User: The target is ATP synthase subunit delta from an unclassified member of the Parcubacteria group.

Target sequence: MTVISNNNIAEAIYLAGKEKSHTEQPVFFKNVVEFLARKKLLSKAPDILARLDKIINDDEGKIVAKVSSVEKMNEATKKEITHSLKERYGSKTVILEENLNEKLIGGYKIEVNDEVIDLSVKNRMKQLQEFLTTTG

Starting binder: EKKLSKEEEEVIKALEKAYKDLIKEVAKEDPEAGKALLEAMKKLIAELRKAGGSSRRYFRYMLLEYLRMTLEVMAKIAKKQ

Modelled complex:
Amino acid sequence: MTVISNNNIAEAIYLAGKEKSHTEQPVFFKNVVEFLARKKLLSKAPDILARLDKIINDDEGKIVAKVSSVEKMNEATKKEITHSLKERYGSKTVILEENLNEKLIGGYKIEVNDEVIDLSVKNRMKQLQEFLTTTG
Amino acid sequence: EKKLSKEEEEVIKALEKAYKDLIKEVAKEDPEAGKALLEAMKKLIAELRKAGGSSRRYFRYMLLEYLRMTLEVMAKIAKKQ
Repeated sequence: MTVISNNNIAEAIYLAGKEKSHTEQPVFFKNVVEFLARKKLLSKAPDILARLDKIINDDEGKIVAKVSSVEKMNEATKKEITHSLKERYGSKTVILEENLNEKLIGGYKIEVNDEVIDLSVKNRMKQLQEFLTTTG
Repeated sequence: EKKLSKEEEEVIKALEKAYKDLIKEVAKEDPEAGKALLEAMKKLIAELRKAGGSSRRYFRYMLLEYLRMTLEVMAKIAKKQ
């Protein structure tokens, strides 16, 4: 039997809870309490929770965006995508992973955590935003 | 009167149902701790009702804070025994 660390327990709780629906989460968290009590891990709960908080802040305060494009993005485009993702997700850090995809007709596609973002809408919103700020 | 979405009401009902018996068991061992958990649940529910329409991320954060308090209380009770 493999010895399980507090960090491994925190990671398991994070991943399992992440898959629960919004309405299933209260029961899931109560089951976590019962699990820790049954396994005599209550004295380790403060450390496990601190590690869980860190995992959540690192994973959800930092996002990885996979960007597919026909051509390599310039730095201005990268800054715009990074800024928009920080605003949309409330994150402190955005990591862009670029992929070239010759099958794209044009523009680029962004995937964040299981979400796909259509930047054609974002480009229209950006054009409107620039119009409003430059005409004032 | 402001109303929560159906999903938000179901989360609150699930919270009350899931922790009802746990709070009673805590109160048997430490009445003040059980009272504190019940009051914390009431405050949590009030915050969730006030935050109706907020992101699911905020609701999860609030549920995790209640999880933290519950575990701290239970750890203290286990040390007394």

All structures and binding effects discussed here are predicted, not measured. What does the binder edit Ala78Glu do in the first round?

Advisor: It ranks far higher and becomes the template, the design that further edits build on. The starting binder has no reliable placement on the target, whereas this one docks with Glu78, in helix 3, against target Leu42. The longer side chain may supply useful packing, though that alone hardly explains so large a gain.

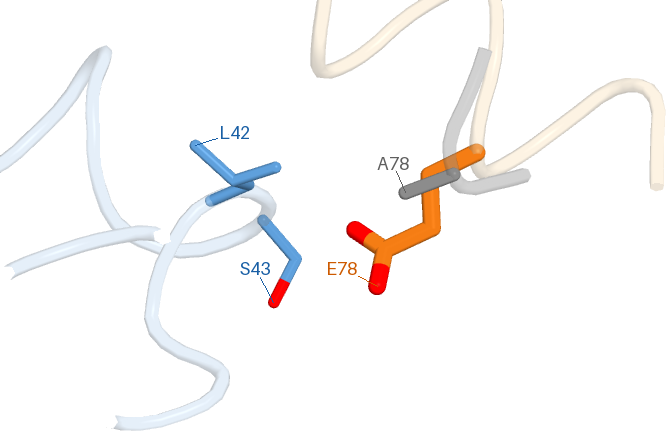
Ala78Glu near target Leu42 and Ser43, with the old binder overlaid on the new pose, the old side chain gray, the new orange and target residues blue. Each close-up shows one of several predicted models, with close polar atoms joined by dashes; the text follows the consensus of the predictions, so the two can differ.

User: What about Lys43Glu+Arg56Glu?

Advisor: The pair is predicted to bind far worse. In the template, Lys43 in helix 2 grazes target Leu128 and Arg56 in helix 3 rests against target His22. With both charges reversed, no convincing pose emerges, and neither edit can be blamed alone.

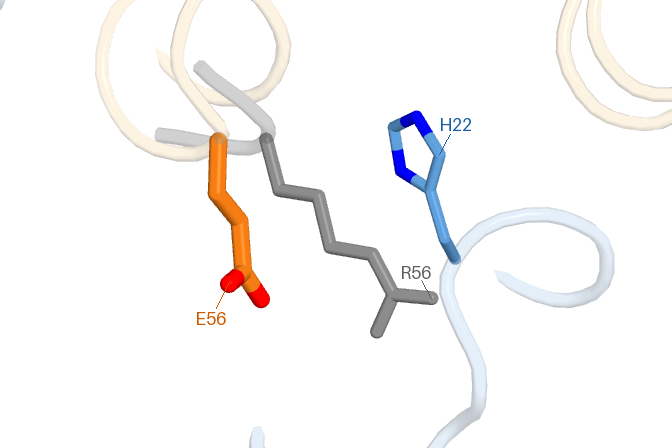
Arg56Glu beside target His22, with the variant overlaid on the earlier pose.

User: How does Glu65Ser fare?

Advisor: It ranks far lower. Glu65 in helix 3 hydrogen-bonds to target Gln129. Serine is probably too short to reach that partner, and the binder's placement becomes uncertain.

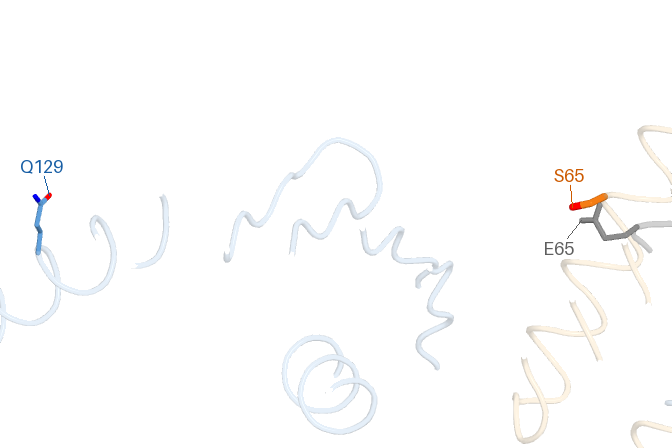
Glu65Ser with target Gln129.

User: And Arg60Pro?

Advisor: By the model, it is far less likely to bind. Arg60 lies against target Phe29 and forms a salt bridge with target Glu60. Proline removes the charge and may distort helix 3, which could explain the lack of a dependable pose.

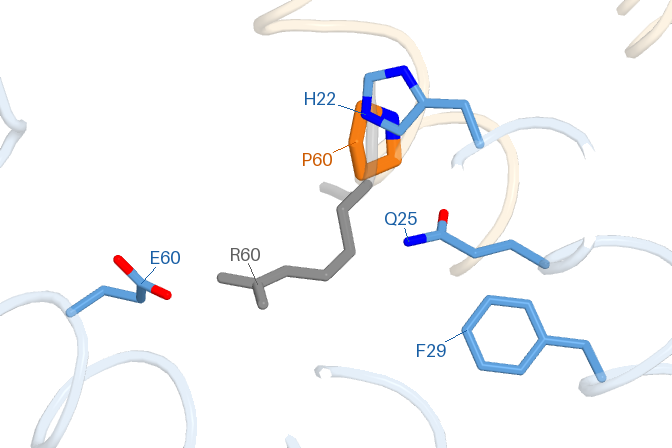
Arg60Pro among target His22, Gln25, Phe29 and Glu60.

User: What happens with Ala18Val?

Advisor: Predicted binding is far worse. Ala18 in helix 1 nestles against target Val27 and Lys30. The variant has no clear docking position, perhaps because branched valine crowds this close approach.

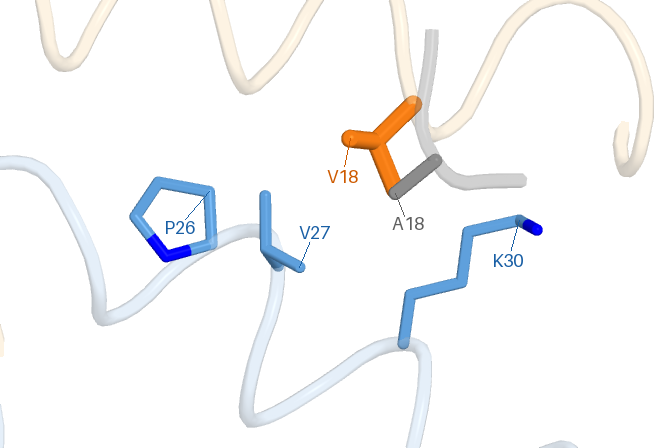
Ala18Val facing target Pro26, Val27 and Lys30.

User: What does Leu15Val+Lys43Ile do?

Advisor: It ranks lower, so the template stays. Position 15 in helix 1 still touches target Pro26, while position 43 trades a glancing contact with target Leu128 for packing against target Arg124. Binder Tyr19 gains a hydrogen bond to the backbone of target Lys30, but binder Glu47 ends up near target Asp118. Repulsion between those acids may contribute, though the two edits' effects cannot be separated.

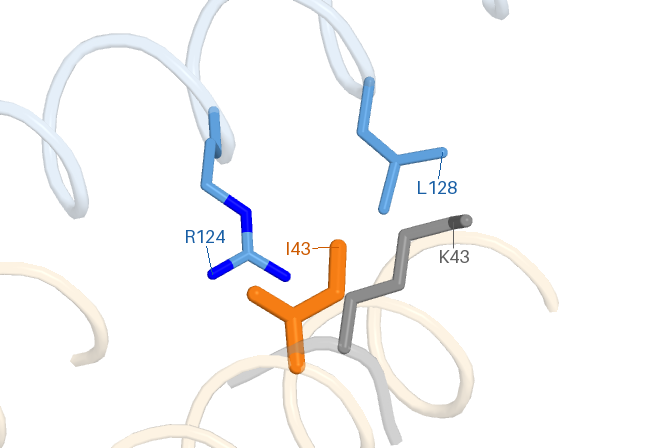
Lys43Ile near target Arg124 and Leu128.

User: How about Ser54Asn?

Advisor: The model finds it less likely to bind. Ser54, in a binder loop, hydrogen-bonds to target Arg88. Asparagine can also form hydrogen bonds, but its different reach may not suit this spot, and the variant cannot be placed reliably.

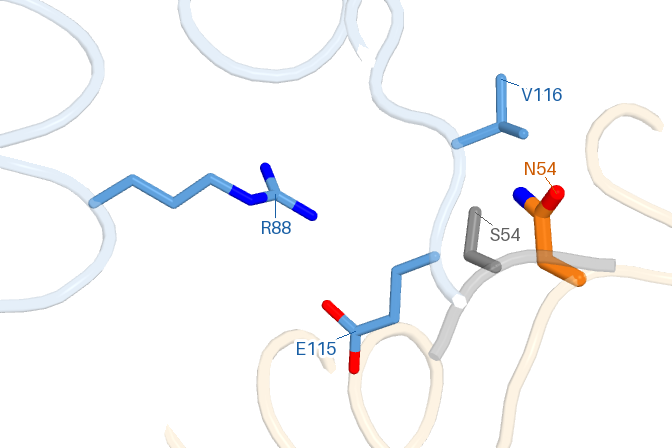
Ser54Asn with target Arg88, Glu115 and Val116.

User: What comes of Tyr58Ile?

Advisor: This variant ranks far lower. Tyr58 in helix 3 leans on target Arg88, and with isoleucine the pose is no longer well defined. A flat ring may fit that surface better than a branched side chain.

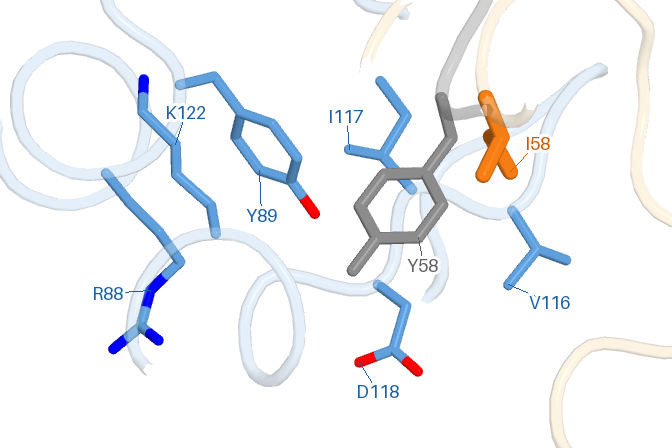
Tyr58Ile near target Arg88, Tyr89 and Ile117.

User: And Ala40Met+Leu64Met?

Advisor: Together they are predicted to bind far worse. Ala40 in helix 2 only brushes target Leu128, while Leu64 in helix 3 sits against target Phe29. Both positions remain hydrophobic, yet no trustworthy pose results, suggesting a problem of size or shape at one or both.

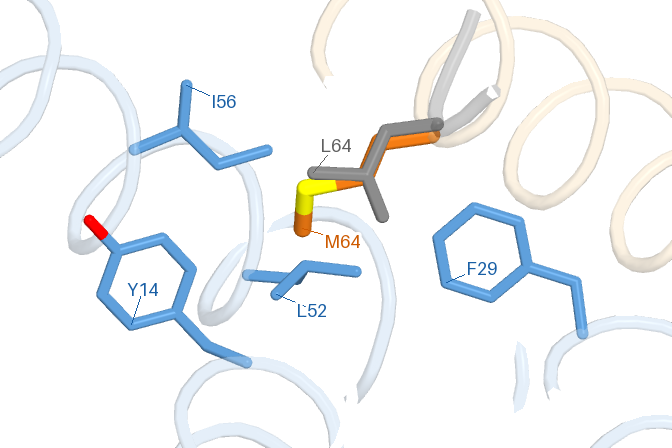
Leu64Met among target Tyr14, Phe29, Leu52 and Ile56.

User: What does Tyr58Glu give?

Advisor: It ranks far lower. The ring that met target Arg88 is gone, and the docking becomes uncertain even though glutamate could in principle pair with arginine. As with isoleucine, losing the aromatic surface is a plausible cause.

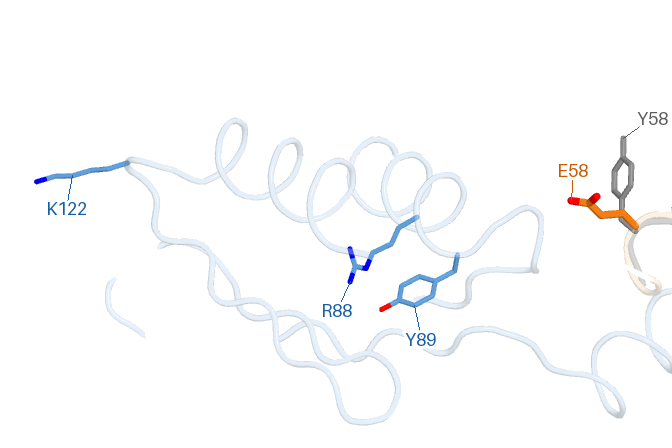
Tyr58Glu with target Arg88, Tyr89 and Lys122.

User: How does Arg57Ser compare?

Advisor: Binding is far less likely, by the model. From helix 3, Arg57 touches target Glu60 and hydrogen-bonds to its backbone and to target Ser91. Serine probably cannot span that distance, and the variant finds no settled position.

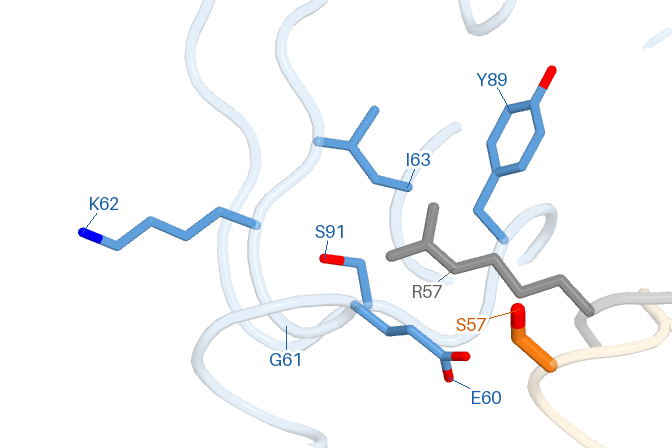
Arg57Ser near target Glu60, Tyr89 and Ser91.

User: What about Ala18Glu?

Advisor: It ranks far lower, leaving the Ala78Glu design as the template. No credible pose replaces the one with alanine against target Val27 and Lys30, despite the possible attraction to lysine. Since valine also fares badly, limited room is a reasonable inference.

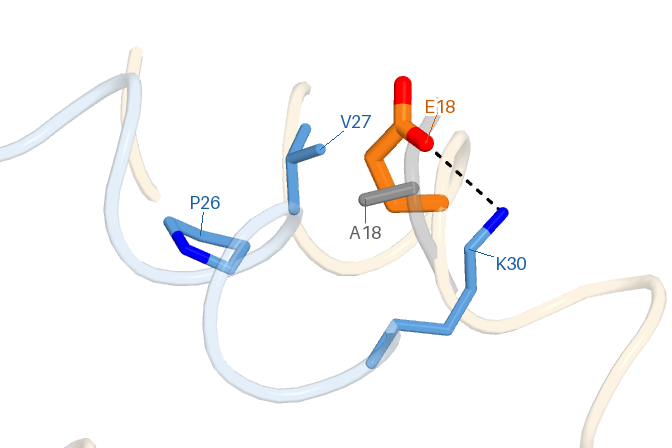
Ala18Glu facing target Pro26, Val27 and Lys30.

User: What happens with Val11Gly?

Advisor: It is predicted to bind better and becomes the template. Val11 in helix 1 presses against target His22 and Thr23, whereas glycine only skims those residues and Pro26. The binder shifts: its Glu7 gains a hydrogen bond to target His22, its Ala14 meets target Thr23, and its Ala18 meets target Pro26. Removing bulk seems to let the helix settle more closely, outweighing glycine's usual cost to helix stability.

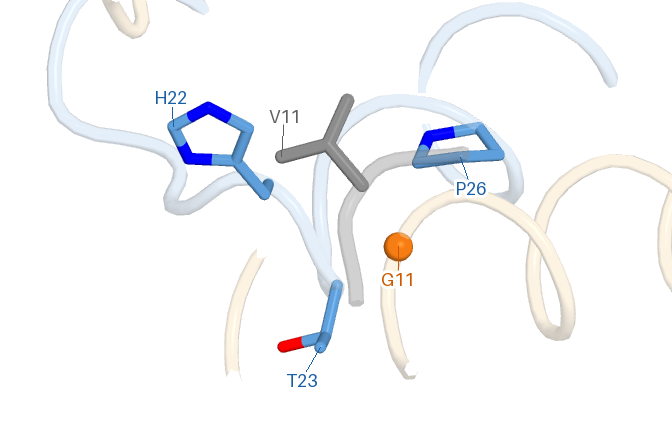
Val11Gly beside target His22, Thr23 and Pro26.

User: And Tyr58Phe?

Advisor: It ranks about the same and is not kept. In this template Tyr58 only grazes target Arg88, while phenylalanine rests on target Ile117. Binder Ala40 and Arg60 gain packing against target Leu128 and Gln25, respectively, and binder Glu47 forms a salt bridge with target Arg124. In exchange, the backbones of binder Ser54 and Arg56 lose hydrogen bonds to target His22 and Gln25, and binder Phe59 leaves Gln25. These changes may cancel, and the hydroxyl appears dispensable when the ring remains.

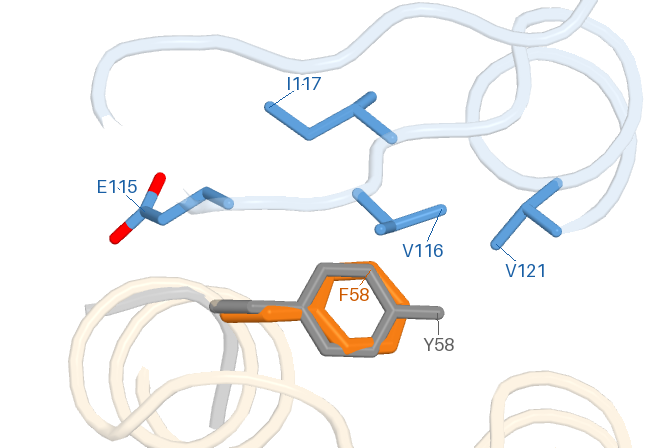
Tyr58Phe near target Ile117 and Val121, with the old binder overlaid on the new pose.

User: How does Arg56Phe+Phe59Ile do?

Advisor: The combination ranks far lower and is dropped. Arg56 contacts target Ser21 and His22, with a hydrogen bond from its backbone to target Gln25. Phe59, also in helix 3, covers target His22, Gln25 and Pro26. Reshaping both side chains may spoil the fit to this patch, as the pose becomes unreliable, but their separate roles are unresolved.

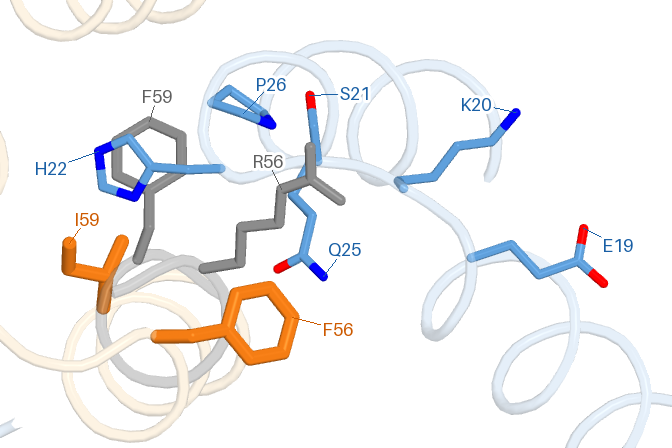
Arg56Phe+Phe59Ile near target Ser21, His22, Gln25 and Pro26.

User: What does Arg60Leu+Glu72Leu do?

Advisor: By the model, it is more likely to bind, and it becomes the template. Arg60 touches target Phe29 and Ile56, pairs with target Glu60 and hydrogen-bonds through its backbone to target Gln25. Leu60 instead lies against target Lys18 and Phe29. Farther along helix 3, Glu72 has no consistent partner, while Leu72 reaches target Leu49.

Binder Tyr61 now meets target Ile56. Binder Arg56 exchanges its contacts with target Ser21 and Gln25 for hydrogen bonds to target His22 and the Lys20 backbone, while binder Ser54 loses its backbone bond to His22. Added hydrophobic packing may explain the gain, though neither edit is tested alone. The salt bridge is dispensable here, suggesting that proline's earlier problem lies more in the backbone.

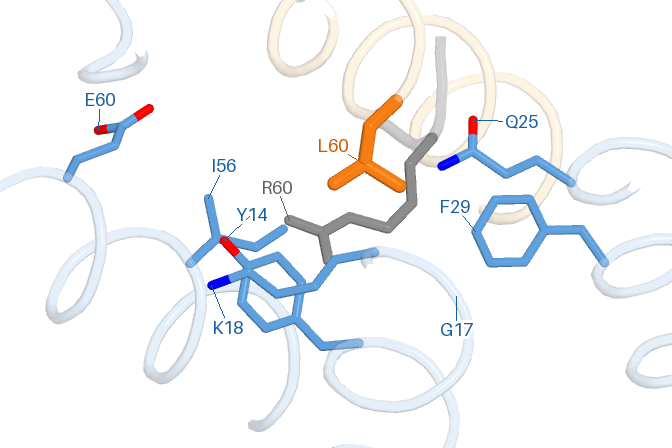
Arg60Leu among target Lys18, Phe29, Ile56 and Glu60.

User: Which design is best overall, and what does this target want?

Advisor: The best carries Val11Gly+Arg60Leu+Glu72Leu+Ala78Glu. It ranks far higher than the start and has a confidently predicted interface.

Final binder: EKKLSKEEEEGIKALEKAYKDLIKEVAKEDPEAGKALLEAMKKLIAELRKAGGSSRRYFLYMLLEYLRMTLLVMAKIEKKQ

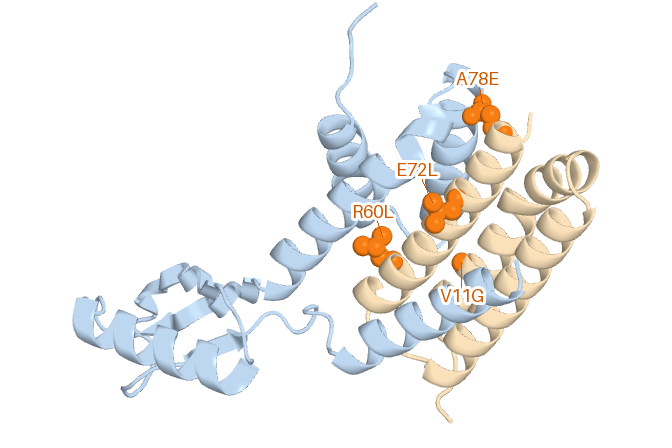
The final complex, with the target pale blue, the binder pale orange and side chains that differ from the start as orange spheres.

The predictions favor a largely hydrophobic face on helix 3. Binder Leu60, Leu63, Leu64 and Leu67 gather around target Phe29, while binder Leu71, Leu72, Met74 and Ala75 cover the patch formed by target Val33, Leu36, Leu42 and Leu49. Long polar side chains complete this face: binder Arg56 at target His22, Glu65 at target Met125, Arg68 in a salt bridge with target Asp53, and Glu78 at target Leu42.

They also favor an aromatic ring at binder position 58 and small residues on helix 1, with glycine at 11 and alanine at 18, along the target stretch from His22 to Val27. They argue against enlarging binder Ala18, putting proline at 60, shortening Arg57 or Glu65 to serine, or replacing Ser54 with asparagine. Keeping binder Leu15, Ala40, Lys43, Arg56, Phe59 and Leu64 also looks prudent, though that evidence comes only from paired edits.